User: The target is ribosomal protein YlxQ from unclassified Candidatus Cloacimonadota: MGSEEKYSHIINLMQFARKAGKMVSGTDACLRDLRNNNLKLIIIAEDTSLKTVKRITDARNILESAVPIIRWGTQKELSSALGLPISGIFGIKDGQFAAKVLEYYSN

The starting antibody Fv, numbered sequentially along each chain (H: heavy, L: light, target residues unprefixed), is: VH: EVQLVESGGGLVQPGGSLRLSCAASGFSVKYAFIHWVRQAPGKGLEWVASIIPLVGYTYYADSVKGRFTISADTSKNTAYLQMNSLRAEDTAVYYCARDDPRLVDGYYFAYWGQGTLVTVSS VL: DIQMTQSPSSLSASVGDRVTITCRASQSIDIYLAWYQQKPGKAPKLLIYSASKLQSGVPSRFSGSRSGTDFTLTISSLQPEDFATYYCQQSYIKEPITITFGQGTKVEIK

Backbone model:
Amino acid sequence: MGSEEKYSHIINLMQFARKAGKMVSGTDACLRDLRNNNLKLIIIAEDTSLKTVKRITDARNILESAVPIIRWGTQKELSSALGLPISGIFGIKDGQFAAKVLEYYSN
Amino acid sequence: EVQLVESGGGLVQPGGSLRLSCAASGFSVKYAFIHWVRQAPGKGLEWVASIIPLVGYTYYADSVKGRFTISADTSKNTAYLQMNSLRAEDTAVYYCARDDPRLVDGYYFAYWGQGTLVTVSS
Amino acid sequence: DIQMTQSPSSLSASVGDRVTITCRASQSIDIYLAWYQQKPGKAPKLLIYSASKLQSGVPSRFSGSRSGTDFTLTISSLQPEDFATYYCQQSYIKEPITITFGQGTKVEIK
Repeated sequence: MGSEEKYSHIINLMQFARKAGKMVSGTDACLRDLRNNNLKLIIIAEDTSLKTVKRITDARNILESAVPIIRWGTQKELSSALGLPISGIFGIKDGQFAAKVLEYYSN
Repeated sequence: EVQLVESGGGLVQPGGSLRLSCAASGFSVKYAFIHWVRQAPGKGLEWVASIIPLVGYTYYADSVKGRFTISADTSKNTAYLQMNSLRAEDTAVYYCARDDPRLVDGYYFAYWGQGTLVTVSS
Repeated sequence: DIQMTQSPSSLSASVGDRVTITCRASQSIDIYLAWYQQKPGKAPKLLIYSASKLQSGVPSRFSGSRSGTDFTLTISSLQPEDFATYYCQQSYIKEPITITFGQGTKVEIK
């Protein structure tokens, strides 16, 4: 038995987006999708190197993109939960999943 | 205990319509992927449709696109398959299956209903 | 579309035999393949996911393996209750969602 009260974790929403084919992982992949206007949210693990973070934030600034960026989780925790190679940068390509993640993150 | 119970099967004439229900218990349909899979008598398994109720996205096999509509009513914890313009080749046992979106290593189904028979008789 | 070609379509074997069923994907699906067993009048039962991972409650005589786009289900010592039809299913995660099964392999006990 599950209920809405037990469901609201950012990890679970990222897994949903991954399984729906609406997630991309890795710095180069996220930069590519950012340039192509395919991203609705960028999630940067809190332990991601400042050099890597700067690559993402510089690209967003140059592109004048409104795509939100949040800092959450660790590279190991997020990559393991998603069944993906270790990475510090994740992109959600879908507005509905992005909105749900942002709602939980802001609370 | 996770359960899925299909209902609404029966005999229908070609060109007719039928709505199948998939009543779920032991989990929330809102937080699952739900799939319909059918099996014609003596034949193999054929995927029909999928829904992601949390966001309302739907997907269809080419053989049913435009004729079938999958939906979910999360307040009743039930998924539906509306079948219109039915043809003889739609005759099959229709199963619904639960797919846990937290299991990120593929679309695979540990939980199936018992199936409901749809017969499209000319 | 990813097509799954399953072989053989049927086989007969004796209790204790090693049985092998193969499934080939028309393109790479990585490890994303599931195997199901279905007995007459019953819903399919999941045996293997991720090509080689055994579902909880499935006897250890069942195993799965992968070589490129070729996948194999093996029953190491066939039992009378293993009379059934077996299906592979590509489980590749992509958008739009599409799901494809092999044609099935009927295993008959001699």

Expert: All structures and effects on binding discussed here are computed, not measured.

User: What do H:Y31Q in CDR-H1 and H:Y57V in CDR-H2 do?

Expert: This variant ranks far lower, so the starting design remains the current lead. Originally, H:Y31 rests against F16, while H:Y57 lies against K22 and hydrogen-bonds to D94 and Q96. The variant has no reliable pose, so its new contacts are unknown.

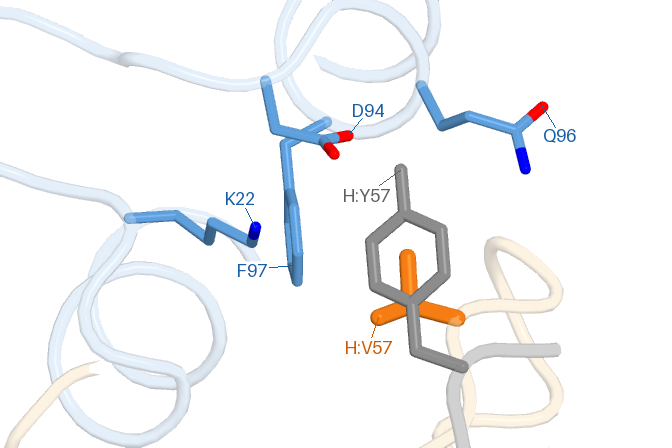
H:Y57V is shown with K22, D94, Q96 and F97, with the old side chain gray, the new one orange and target residues blue. These views use one predicted model apiece and draw its polar contacts as dashes; the text goes by what most predictions agree on, which may be fewer bonds.

User: What about H:V55I in CDR-H2 with H:P101V in CDR-H3?

Expert: The pair is predicted to bind much more weakly. H:V55 touches Q96 and F97, its backbone hydrogen-bonding to Q96, and H:P101 meets F16. Added bulk or lost proline rigidity might disturb these contacts, but the variant cannot be placed with confidence.

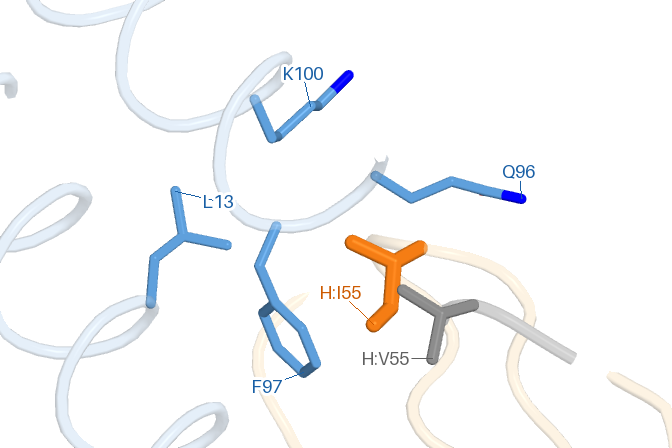
H:V55I is shown with L13, Q96, F97 and K100.

User: And H:Y57T with L:I93T in CDR-L3?

Expert: They come out far behind in the prediction. Threonine would shorten the reach toward D94 and Q96, and offer less nonpolar surface where L:I93 meets R18 and K19. No dependable structure supports either explanation.

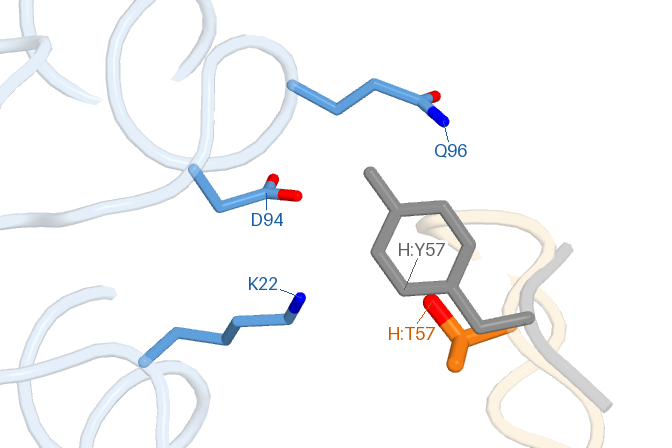
H:Y57T is overlaid on the earlier pose beside K22, D94 and Q96.

User: How does H:Y57R fare with H:D99T in CDR-H3?

Expert: The modelled interaction gets much weaker. H:D99 forms a salt bridge with K19 that neutral threonine cannot keep, and H:R57 could bring positive charge near K22. Where the variant sits is uncertain.

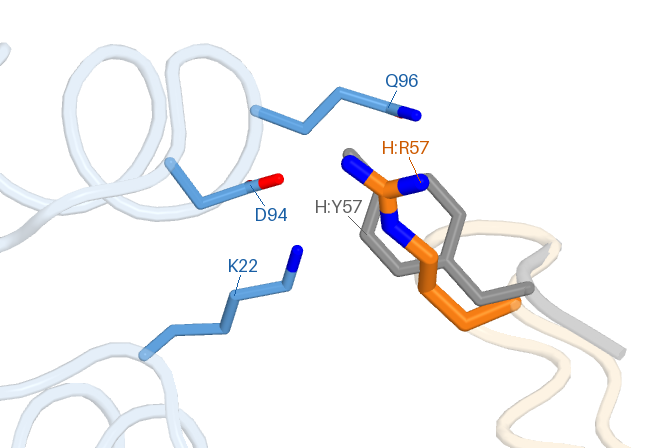
H:Y57R is overlaid on the earlier pose beside K22, D94 and Q96.

User: What happens with H:K30L in CDR-H1, H:Y57V and H:Y107N in CDR-H3?

Expert: This variant ranks higher and becomes the current lead. H:V57 gives up tyrosine's hydrogen bonds and nestles against Q96 and F97. H:N107 keeps the hydrogen bond to the K19 backbone without the ring's packing, and neither H:K30 nor H:L30 makes steady contact.

Nearby, H:I52 shifts from A20 to F16 and F97, and H:Y31 from F16 to H9. A better hydrophobic fit may explain the gain, but H:Y57V also appears in a losing pair and cannot take the credit alone.

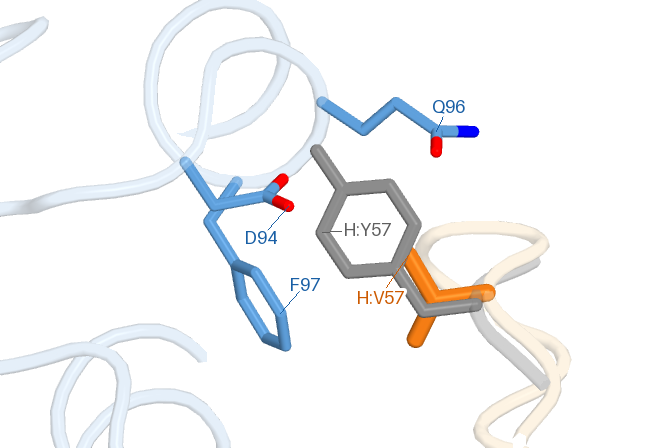
H:Y57V is shown with D94, Q96 and F97, with the old binder overlaid on the new pose.

User: What do H:Y31Q and its neighbor H:A32S do from there?

Expert: They are predicted to bind more tightly, and both carry forward. H:Q31 keeps the H9 contact and adds hydrogen bonds to S8 and N12, polar helix residues that suit an amide. H:S32, like the alanine, only grazes F16. Meanwhile, H:L54 gains contact with H9 and Y104. Since H:Y31Q and H:Y57V rank far lower as a pair alone, their value seems to depend on the other replacements.

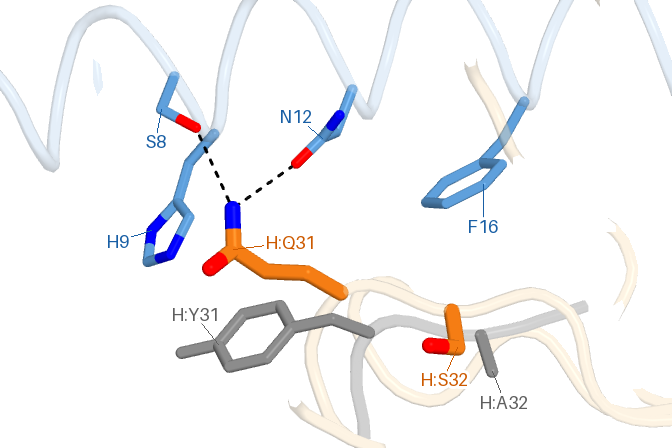
H:Y31Q and H:A32S are shown with S8, H9, N12 and F16.

User: How about H:F33Y in CDR-H1 with H:V57L?

Expert: This is expected to be a much weaker binder. H:Y33 retains contact with F16 and K19 and adds hydrogen bonds to the F16 and A20 backbones. However, H:L57 loses valine's close fit against Q96 and F97, and H:Q31 lets go of S8, H9 and N12. The new bonds apparently do not offset these losses.

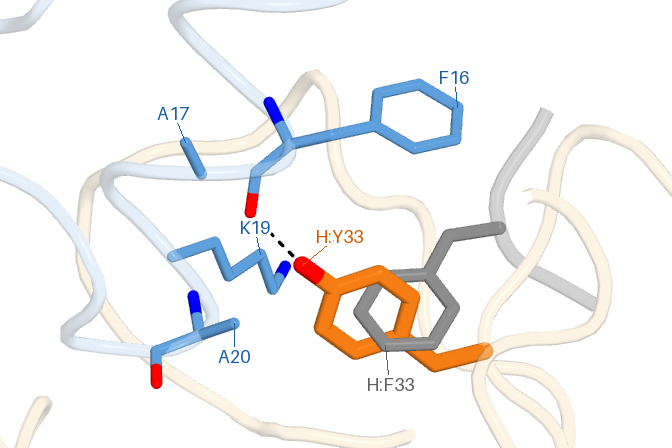
H:F33Y is shown with F16, A17, K19 and A20.

User: And H:D100K with H:G106R, both in CDR-H3?

Expert: The variant ranks far lower. Both original residues hydrogen-bond to K19 through their backbones. H:K100 still does, but H:R106 only brushes it, and H:N107 loses its bond too. Extra positive charge probably suits a loop surrounding lysine poorly.

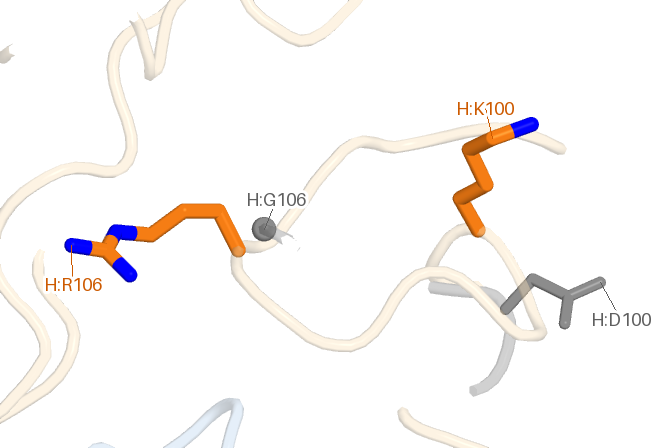
H:G106R and H:D100K are shown in close-up.

User: What comes of H:V104E in CDR-H3, H:N107W and L:I93W?

Expert: Predicted binding is much weaker. H:E104 trades valine's packing against Q15 and L82 for a backbone hydrogen bond to K19. H:W107 still bonds to the K19 backbone, and L:W93 settles against G21, which isoleucine only skims. Elsewhere, H:Q31 loses S8 and H9, and H:I52 loses F16, suggesting that the added bulk or charge shifts the binder.

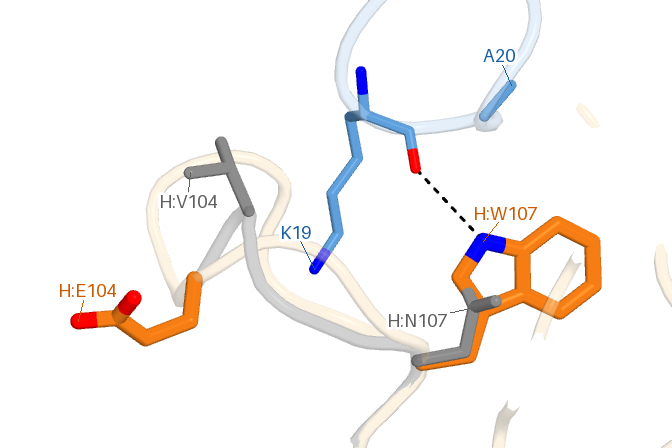
H:V104E and H:N107W are shown with K19 and A20, with the old binder overlaid on the new pose.

User: What about H:L30Q, H:P101S and H:N107Q?

Expert: Together they fall far behind in the prediction. In the current lead, H:L30 hardly reaches H9, H:P101 leans on F16 and H:N107 bonds to the K19 backbone. CDR-H3 may change shape, but without a trustworthy pose the cause stays open.

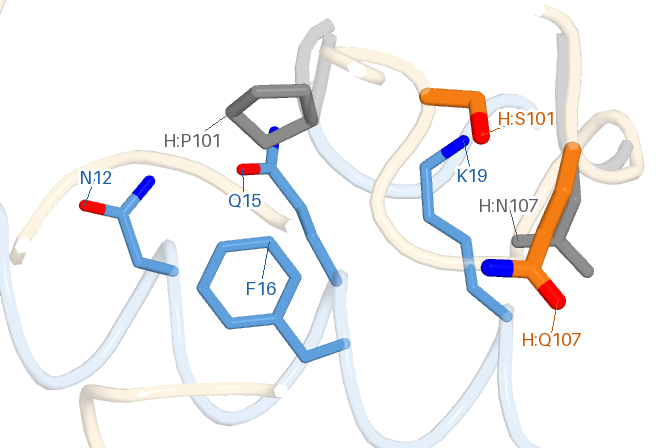
H:P101S and H:N107Q are overlaid on the earlier pose beside N12, Q15, F16 and K19.

User: And H:L54G in CDR-H2 with H:P101G and H:G106N?

Expert: The modelled interaction weakens sharply. The glycines give up leucine's packing against H9, L13 and Y104 and proline's against F16, while H:N106 preserves the backbone bond to K19. H:Q31 also loses its contacts. Less hydrophobic surface and floppier loops are plausible causes.

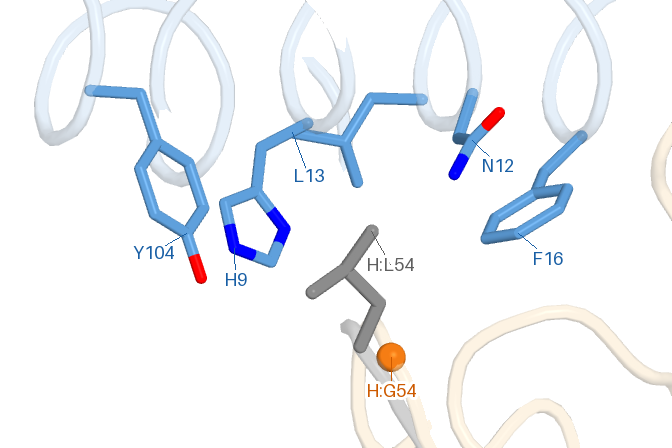
H:L54G is shown with H9, N12, L13, F16 and Y104.

User: What does the reversal H:Q31Y do alongside H:P101E?

Expert: The combination ranks far lower. Tyrosine still touches H9 but lacks the hydrogen bonds to S8 and N12, and H:L54 slips off H9 and Y104. H:E101 makes only glancing contact with F16, whose ring is probably a poor partner for a carboxylate.

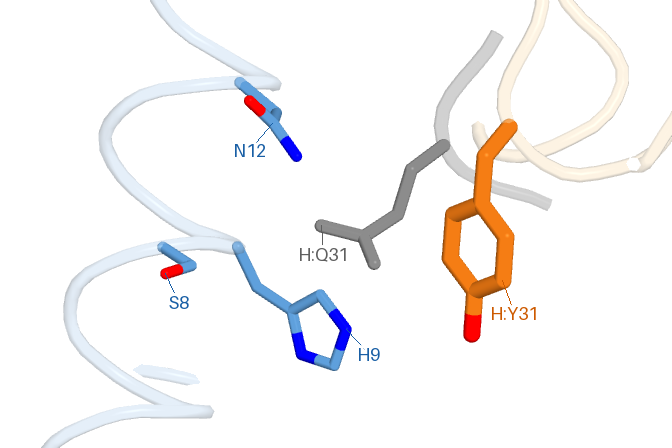
H:Q31Y is shown with S8, H9 and N12.

User: How does H:V55L fare with L:Y32E in CDR-L1?

Expert: A much weaker binder is expected. H:L55 keeps F97 but exchanges Q96 for L13 and K100. L:Y32 lightly touches R18, whereas L:E32 finds no lasting partner. These modest changes do not explain so large a drop.

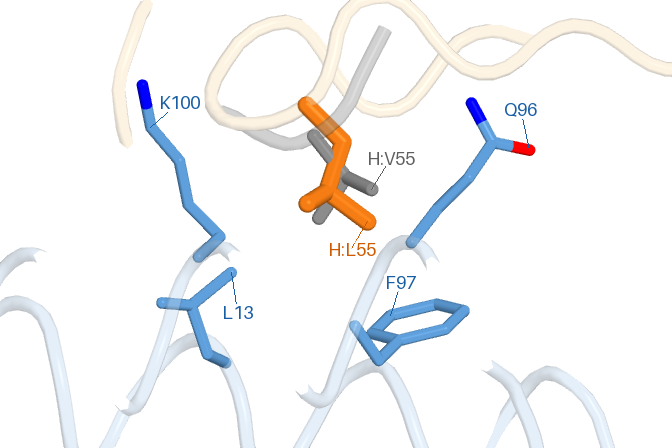
H:V55L is shown with L13, Q96, F97 and K100.

User: What about H:D99Q with L:E95Y in CDR-L3?

Expert: This variant comes out far behind in the prediction. H:D99 and L:E95 form salt bridges with K19 and K22, respectively. Removing their charges is a likely cause, although no reliable pose shows what takes their place.

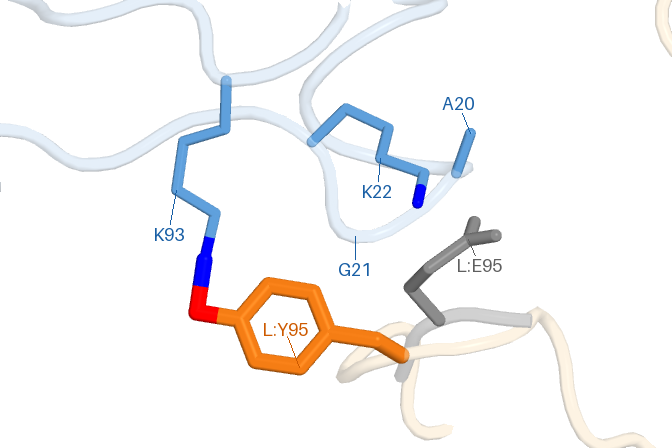
L:E95Y is shown with A20, G21, K22 and K93.

User: And H:L54M with H:G56A, both in CDR-H2?

Expert: The modelled interaction gets stronger, making this the current lead. H:M54 keeps H9, L13 and Y104 and also reaches F16, perhaps because its longer, flexible side chain fits this largely nonpolar patch. H:A56 just brushes Q96, where glycine has no steady contact. Between them, H:V55 gains a backbone hydrogen bond to Q96 and contact with K100. The two replacements' contributions cannot be separated.

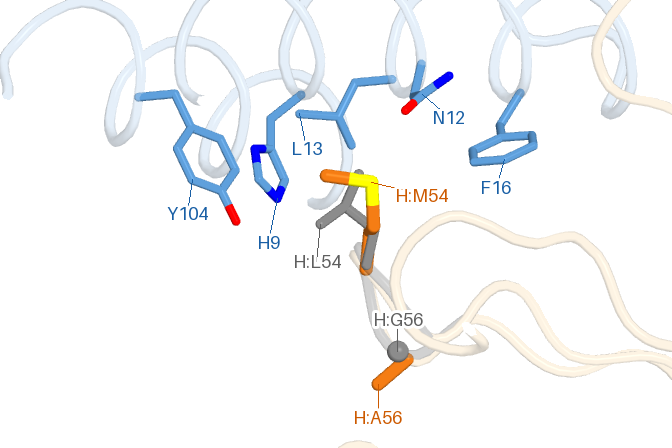
H:L54M and H:G56A are shown with H9, N12, L13, F16 and Y104.

User: Which design ranks highest overall?

Expert: The one carrying H:K30L, H:Y31Q, H:A32S, H:L54M, H:G56A, H:Y57V and H:Y107N ranks far above the start and has a confidently predicted interface: VH: EVQLVESGGGLVQPGGSLRLSCAASGFSVLQSFIHWVRQAPGKGLEWVASIIPMVAVTYYADSVKGRFTISADTSKNTAYLQMNSLRAEDTAVYYCARDDPRLVDGNYFAYWGQGTLVTVSS VL: DIQMTQSPSSLSASVGDRVTITCRASQSIDIYLAWYQQKPGKAPKLLIYSASKLQSGVPSRFSGSRSGTDFTLTISSLQPEDFATYYCQQSYIKEPITITFGQGTKVEIK

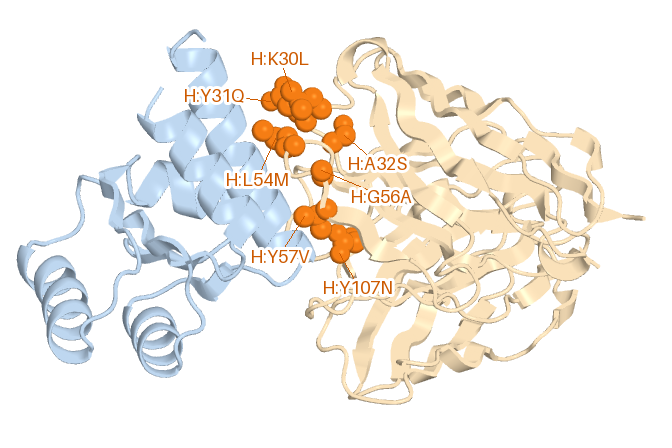
The final complex is shown with the target pale blue, the binder pale orange and side chains that differ from the start as orange spheres.

User: What does this target want from a binder?

Expert: The predictions favor acidic partners for its lysines, H:D99 for K19 and L:E95 for K22. K19 is also held by the backbones of H:D100, H:L103 and H:G106 and by H:N107, while nonpolar H:V104 covers Q15, R18 and L82.

Around L13, F16, F97 and Y104, they favor hydrophobic side chains: aromatic H:F33, branched H:I52 and H:V55, and flexible H:M54, with compact H:V57 beside Q96. In this setting, the amide of H:Q31 suits S8 and N12.

They disfavor variants that neutralize those acids, add positive charge around K19, replace H:P101, strip the side chain from H:54 or enlarge H:V55. Each warning comes from combined replacements, so it may not hold for a single change.